# Nanobody mutations against a YdbC family protein

The target is a YdbC family protein from Phascolarctobacterium.

Target sequence: MRIEFQLERRIGALSENPSGYTKELNVVVWDGKYTKYDLRTWNPNGKPGKGITLTKEELKKLHKLIGEEICQMGGRNNE

Starting nanobody, numbered sequentially along the chain: EVQLQASGGGLVQAGGSLRLSCAASGRISIIFAMAWFRQAPGKEREFVTAILPRTDKTSYTDSVKGRFTISRDNAKNTVYLEMNSLKPEDTAVYYCATTNKFVDISSIKASDFTYWGQGTQVTVSS

The two are predicted to dock like this:
Amino acid sequence: MRIEFQLERRIGALSENPSGYTKELNVVVWDGKYTKYDLRTWNPNGKPGKGITLTKEELKKLHKLIGEEICQMGGRNNE
Amino acid sequence: EVQLQASGGGLVQAGGSLRLSCAASGRISIIFAMAWFRQAPGKEREFVTAILPRTDKTSYTDSVKGRFTISRDNAKNTVYLEMNSLKPEDTAVYYCATTNKFVDISSIKASDFTYWGQGTQVTVSS
Repeated sequence: MRIEFQLERRIGALSENPSGYTKELNVVVWDGKYTKYDLRTWNPNGKPGKGITLTKEELKKLHKLIGEEICQMGGRNNE
Repeated sequence: EVQLQASGGGLVQAGGSLRLSCAASGRISIIFAMAWFRQAPGKEREFVTAILPRTDKTSYTDSVKGRFTISRDNAKNTVYLEMNSLKPEDTAVYYCATTNKFVDISSIKASDFTYWGQGTQVTVSS
């Protein structure tokens, strides 16, 4: 049995390497029922690679964590 | 739901050129792949070419490589099929199609596509 999910909305690519592999964040629908955020690699022919789905709440938490980490990377006020 | 409007067909002499257009409307954010298929009288619908809007990666059936070019205009959500060096064997009804299923562009099947245009007749005379 093949598990299928379908594109619900394109959000964006984080990167594309010279060979055409991408890392993308999208909204997908699982089995026609549940919307999830999907962070995944894709090969040049469109085949999905390894990735992870996130609930809306997980995405919100990730946003906060990323924001805090990026702020520390800036080093501006890391006292 | 996606609606597709195909146009540009016609009659052309062998060796000639033709450009088909397919405009998409509706829920265009769900389009994962766009493709052209064709169906000659008495034959099954066959894959011609496809494009992935995300990367502009393309694929072509062997019989049209070097003669046909798929492209798209992202701002207008339109795909084009430029057909050059046309042969009588290219005579068919050409259909554009899209899908929100994740497909491998190197292994396209008509059953993977959900939304279909009405097709446009291309006739290539000797």

All structures and binding effects described here are predicted, not measured.

## The binder's three CDR loops

Problem 1. The starting design has no reliable pose, so its contacts are unknown. Is F102W, which enlarges an aromatic side chain in CDR3, favourable for binding?

Solution. No, it is predicted to be unfavourable and is dropped. The variant also lacks a reliable pose, so contacts cannot explain why.

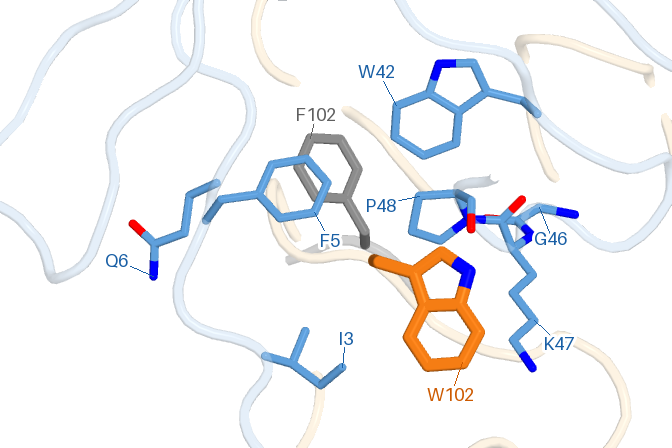
F102W is shown with the old side chain gray, the new one orange, and target residues including F5, W42 and P48 blue. The close-ups each come from a single predicted structure, whose polar contacts are dashed; the text goes by what most predictions agree on, which may be fewer bonds.

Problem 2. What does P53V, which replaces a rigid CDR2 proline, do to binding?

Solution. It impairs predicted binding, so P53 stays. The binder's placement remains uncertain, as does the cause.

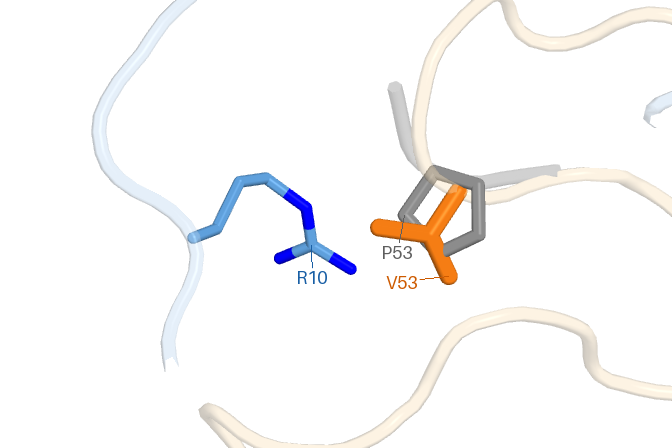
P53V is shown with target R10.

Problem 3. Would I105T, which makes a CDR3 side chain smaller and more polar, improve the working design?

Solution. No, it is a predicted setback, and I105 stays. There is again no dependable complex to interpret.

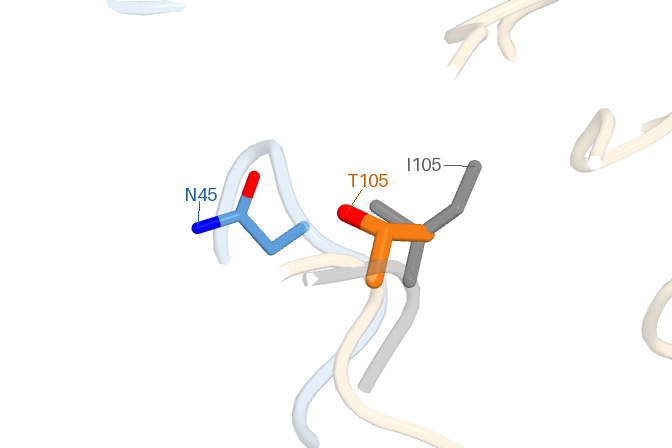
I105T is shown with target N45.

Problem 4. Would R27H, which trades a long, positive CDR1 side chain for a mostly neutral ring, raise or lower binding?

Solution. It is expected to lower it, so R27 stays. The pose is still unresolved.

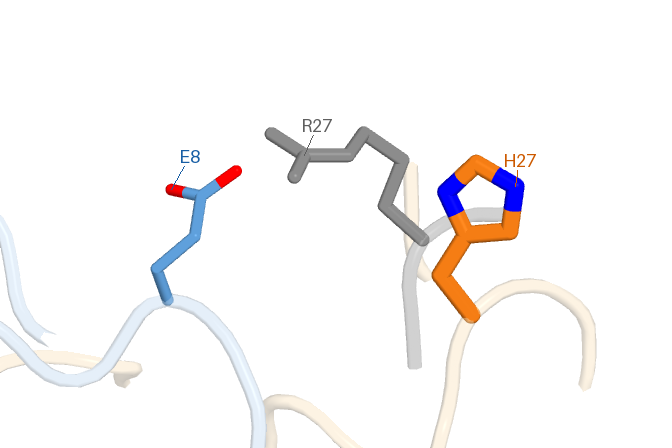
R27H is shown with target E8.

Problem 5. Is L52Q, which puts a polar amide in place of a CDR2 leucine, a favourable change?

Solution. No, it is computed to be unfavourable, with no trustworthy structure to suggest a reason. The starting sequence remains the working design.

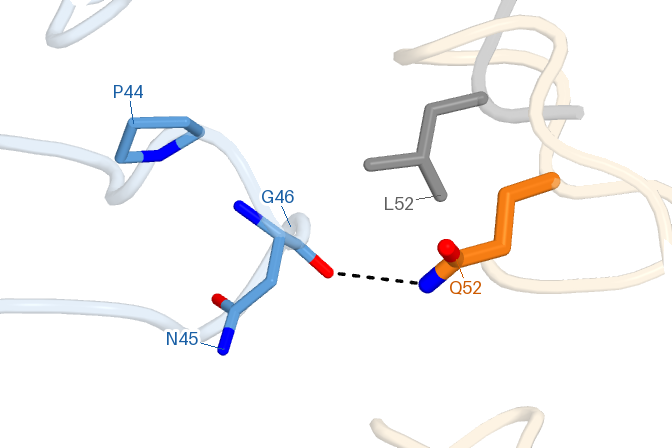
L52Q is shown with target P44, N45 and G46.

Problem 6. What does S106T, which adds a methyl group in CDR3, do to binding?

Solution. It enhances predicted binding and enters the working design. A credible pose emerges, with T106 resting against target N45. Threonine's branched side chain may add contact surface and steady the loop.

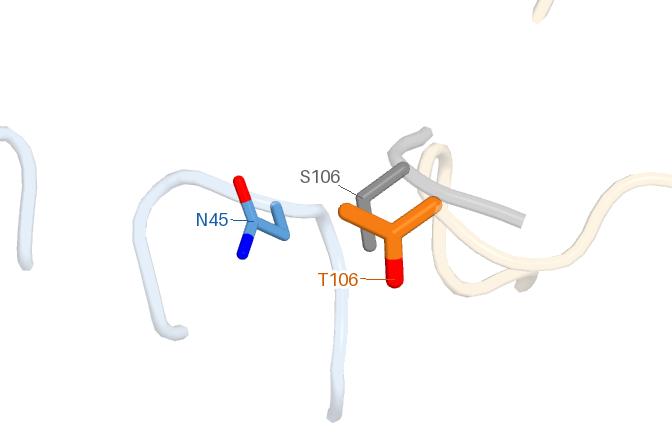
S106T is shown with target N45.

## CDR1, CDR3 and the target's N-terminal region

Problem 7. In CDR3, F102 lies against target F5, Q6, L7, V28 and W42. Binder D104 grazes target N45 and K47, while binder I105 touches N45 and shares a backbone hydrogen bond with it. Would F102R, D104S and I105L together improve the working design?

Solution. No, the prediction is a lateral change, and it is not adopted. The binder takes a different pose, in which R102 touches target Q6 and E8, forming a salt bridge and a backbone-to-backbone hydrogen bond with E8. Binder S104 and L105 make no lasting contact. The new charge pairing may offset the lost aromatic packing.

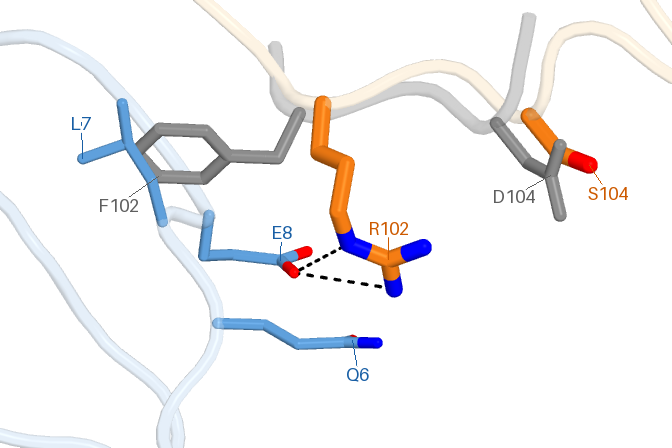
F102R and D104S are shown with target Q6, L7 and E8, the old binder laid onto the new pose.

Problem 8. In CDR1, F32 sits against target G46. Would F32Y raise or lower binding?

Solution. It is expected to raise it and is kept. Y32 contacts target L7 and G46 and hydrogen-bonds to the G46 backbone, so the added hydroxyl plausibly helps anchor this version of the loop. Among other shifts, binder S29 takes over from R27 in bonding to the target E8 backbone, and binder K57 meets target P44.

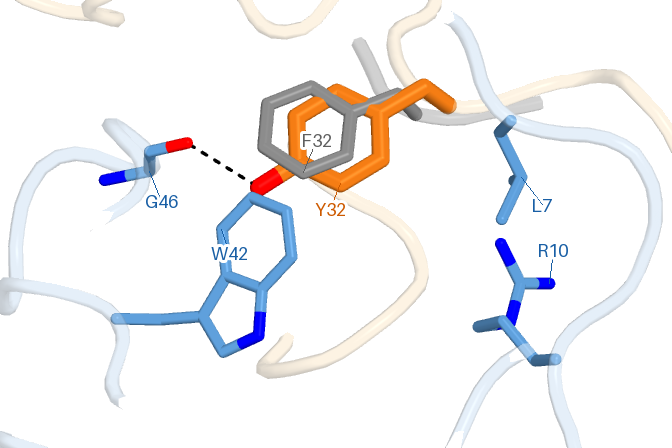
F32Y is shown with target L7, R10, W42 and G46.

Problem 9. Binder F102 now contacts target F5, Q6, L7, V28, W42 and P48, and its backbone hydrogen-bonds to target K47. Is F102W favourable in this setting?

Solution. No, it is predicted to be unfavourable, and F102 stays. W102 leans on target W42, K47 and P48 but leaves F5, Q6, L7 and V28. In this sequence, the larger ring seems to give up much of a hydrophobic patch for little return.

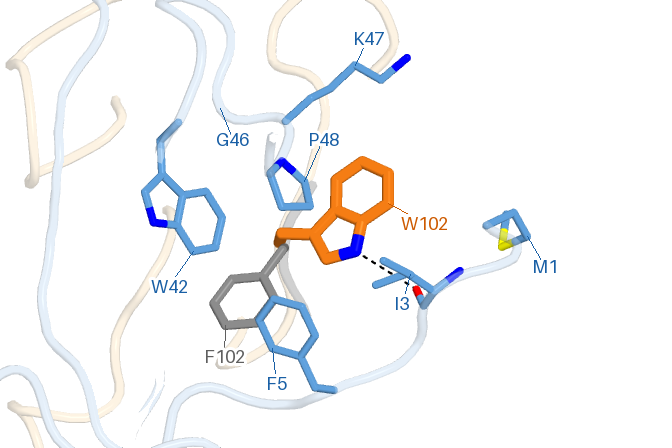
F102W is shown with target residues including F5, W42, K47 and P48.

Problem 10. In CDR1, S29 hydrogen-bonds to the target E8 backbone, and Y32 engages target L7 and G46. Binder F102 covers the patch around target F5 and W42. What do S29D, Y32V and F102Y together do to binding?

Solution. They enhance predicted binding, and all are carried forward. The D29 backbone bonds to target R10, while V32 keeps target L7 but loses G46. Y102 covers target F5, Q6, L7, V28 and W42 and pairs its backbone with that of F5. Backbone bonding along the target strand may outweigh the lost G46 anchor, but no single mutation can be credited.

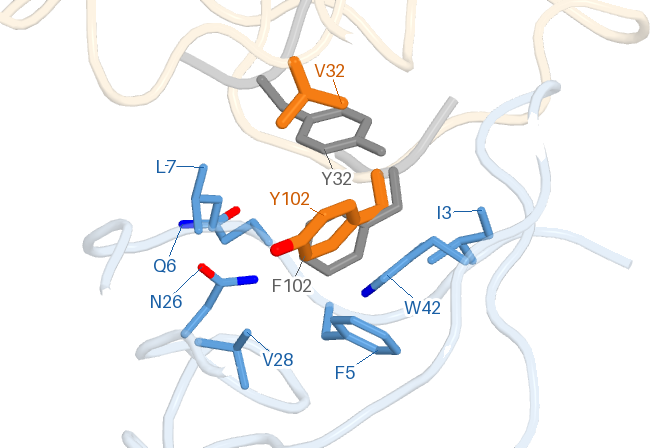
F102Y and Y32V are shown with target residues including F5, Q6, L7, V28 and W42.

Problem 11. Binder Y102 spans that patch and bonds to the target F5 backbone. Would swapping the working design for the Y102R variant be an improvement?

Solution. No, it is a large predicted setback, and Y102 stays. R102 retains the backbone bond and touches target F5 and W42, but loses Q6, L7 and V28. A flexible, charged chain probably covers this largely nonpolar surface poorly. The neutral result with arginine in round 7 involves other mutations and another pose.

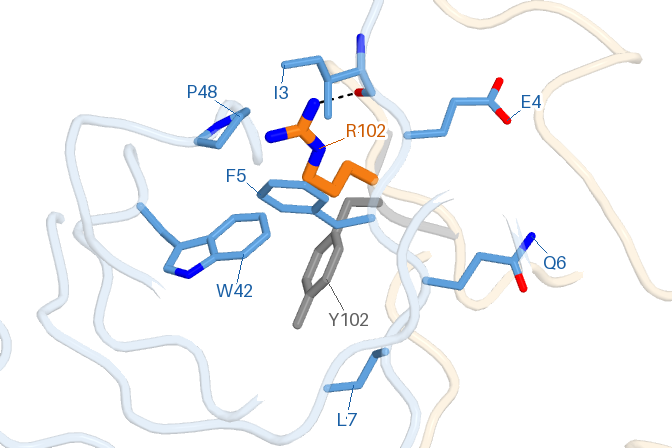
Y102R is shown with target residues including F5, Q6, L7 and W42.

Problem 12. In CDR3, S107 has no consistent contact with the target. Would S107E raise or lower binding?

Solution. Neither: predicted binding is about the same, and S107 stays. E107 hydrogen-bonds to the backbone of target M1, but a bond to a chain end, often mobile and exposed to water, may be worth little.

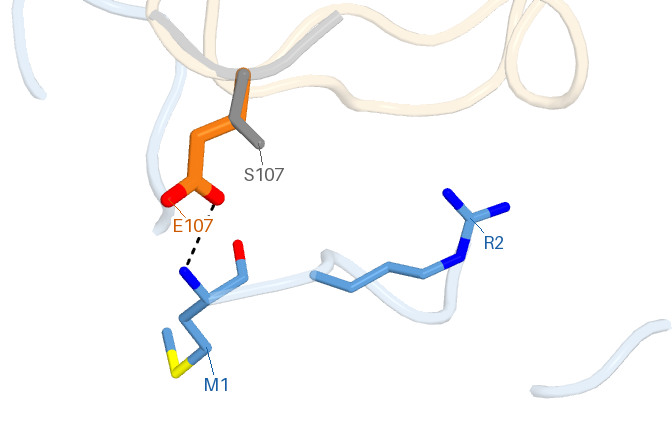
S107E is shown with target M1 and R2.

## CDR2, CDR3 and the patch around target W42

Problem 13. Binder P53 in CDR2 and I108 in CDR3 make no lasting target contact, while Y102 holds the F5 and W42 patch of the target. Is the combination P53M, Y102W and I108V favourable?

Solution. Yes, it is predicted to be favourable and becomes the working design. W102 contacts target R2, F5, W42, K47 and P48. Its backbone bonds to target R2, and its ring NH to the target I3 backbone. Binder M53 and V108 still do not engage the target, and binder I30 replaces V32 against target L7.

Tryptophan may benefit here from hydrogen bonds it lacks in round 9. The surrounding sequence differs, however, and the gain belongs to the whole set.

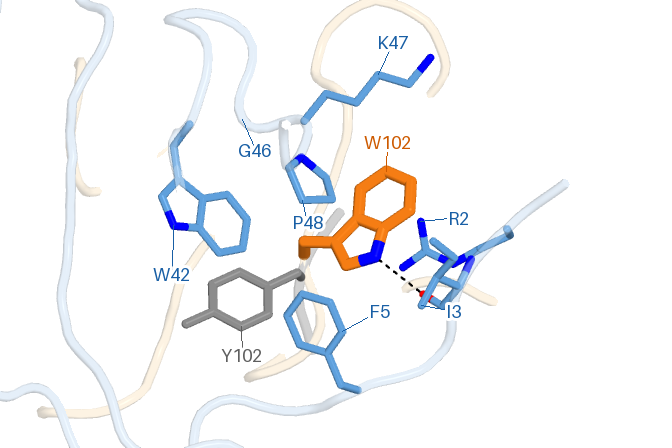
Y102W is shown with target residues including R2, I3, F5, W42 and P48.

Problem 14. Binder M53 has no regular partner, K57 touches target P44 and hydrogen-bonds to target N45, and W102 sits as just described. What do M53P, K57R and W102F together do to binding?

Solution. They impair predicted binding and are dropped. P53 makes no lasting contact, and R57 reproduces the lysine's interactions. F102 returns to target F5, Q6, L7, V28 and W42 without the bonds to R2 and I3, and binder D112 loses its salt bridge to target R2. Losing this hold on the target's N-terminus is a plausible cause, although the mutations are not separated.

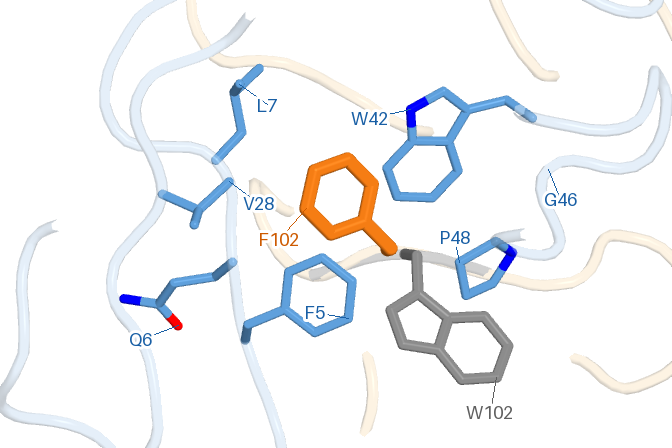
W102F is shown with target residues including F5, Q6, L7, V28 and W42.

Problem 15. Besides the W102 contacts, CDR3 has D104 brushing target N45 and K47, and I105 lying against N45 with their backbones bonded. Would W102K, D104S and I105L together improve the working design?

Solution. No, they are a large predicted setback and are discarded. No reliable pose remains. Replacing a broad ring with charged lysine may remove the main anchor, though the other mutations could contribute.

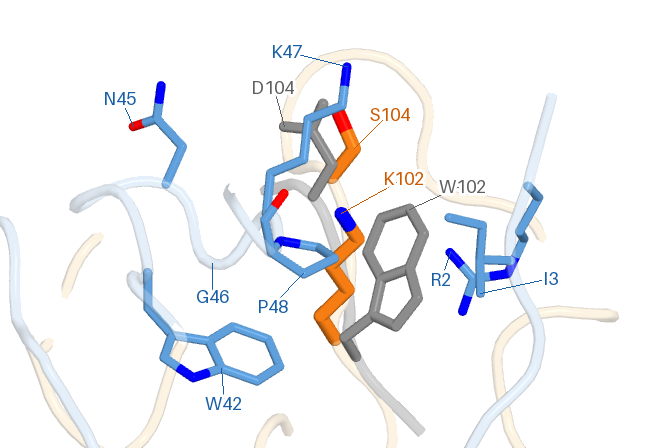
W102K and D104S are shown with target residues including R2, W42, N45 and K47, the variant laid onto the earlier design's pose.

## CDR3 and CDR1 near target N45 and R10

Problem 16. Binder D104 lightly touches target N45 and K47. Would D104G alone raise or lower binding?

Solution. It is expected to lower it sharply, so D104 stays. The binder can no longer be placed with confidence, which such slight contacts do not explain. Glycine may make CDR3 too flexible to present its neighbouring residues.

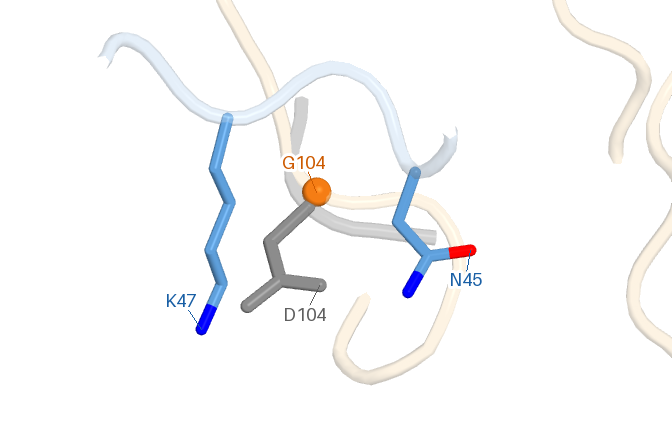
D104G is shown with target N45 and K47.

Problem 17. In CDR1, the I31 backbone bonds to target R10. In CDR3, K101 skims target R2, E4, F5 and Q6, and D104 grazes target N45 and K47. Is the combination I31V, K101Q and D104T favourable?

Solution. No, it is predicted to be strongly unfavourable and is not kept. The pose again becomes uncertain. As in rounds 15 and 16, D104 is replaced, which suggests that it supports this loop arrangement, but this round cannot assign blame.

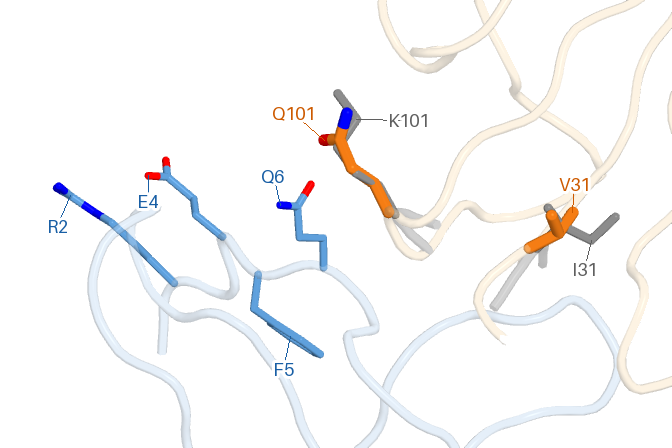
K101Q and I31V are shown with target R2, E4, F5 and Q6.

Problem 18. In CDR1, V32 makes glancing contact with target L7 and R10. What does V32G do to binding?

Solution. It impairs predicted binding, and V32 stays. G32 only brushes target R10. Binder T55 and K57 lose their packing against target P44, and binder N100 loses a hydrogen bond to the target L7 backbone. A side chain here probably helps brace the neighbouring loops.

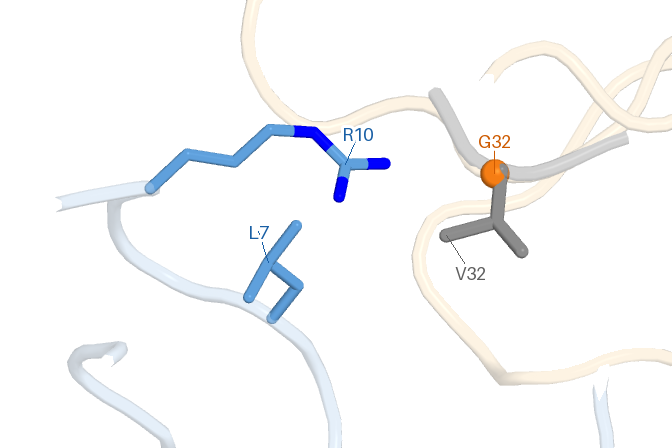
V32G is shown with target L7 and R10.

## The whole interface

The best design is the one from round 13, carrying S29D, F32V, P53M, F102W, S106T and I108V relative to the start. Its predicted binding is far better than the starting design's, and its interface is modelled with moderate confidence.

Final sequence: EVQLQASGGGLVQAGGSLRLSCAASGRIDIIVAMAWFRQAPGKEREFVTAILMRTDKTSYTDSVKGRFTISRDNAKNTVYLEMNSLKPEDTAVYYCATTNKWVDITSVKASDFTYWGQGTQVTVSS

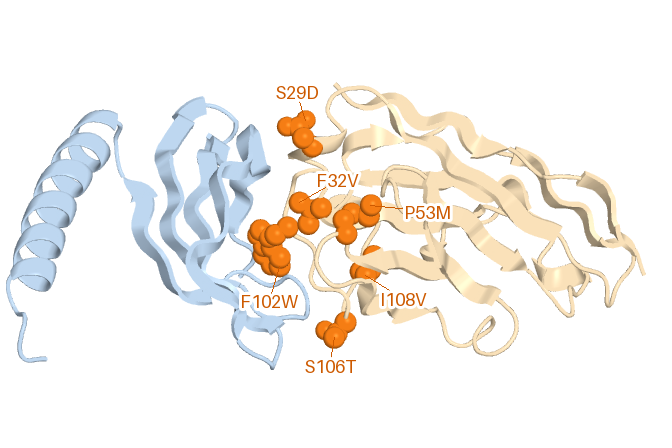
The final complex is shown with the target pale blue, the binder pale orange, and side chains that differ from the start as orange spheres.

The predictions favour an aromatic residue at binder position 102, over target F5 and W42. The preferred ring depends on context: tryptophan loses as a lone replacement for phenylalanine, yet belongs to the best combination, where it also bonds to target R2 and I3.

Along the target strand, they favour backbone hydrogen bonds, from binder N100 to target L7 and from binder D29 and I31 to target R10, with nonpolar binder I30 against target L7 and E8. Complementary charges pair binder R27, R54 and D112 with target E8, E24 and R2, respectively.

At the target's P44 and N45 loop, the favoured design uses L52, T55 and K57 from CDR2 and I105 and T106 from CDR3. Threonine is preferred to serine at 106, while polar replacements at 52 and 105, like histidine at 27, fare worse in the starting design.

In the final pose, the predictions argue against a positive side chain at binder position 102 and against glycine at 32 or 104. They favour keeping V32 and D104, which hardly touch the target but may hold the binding loops in shape.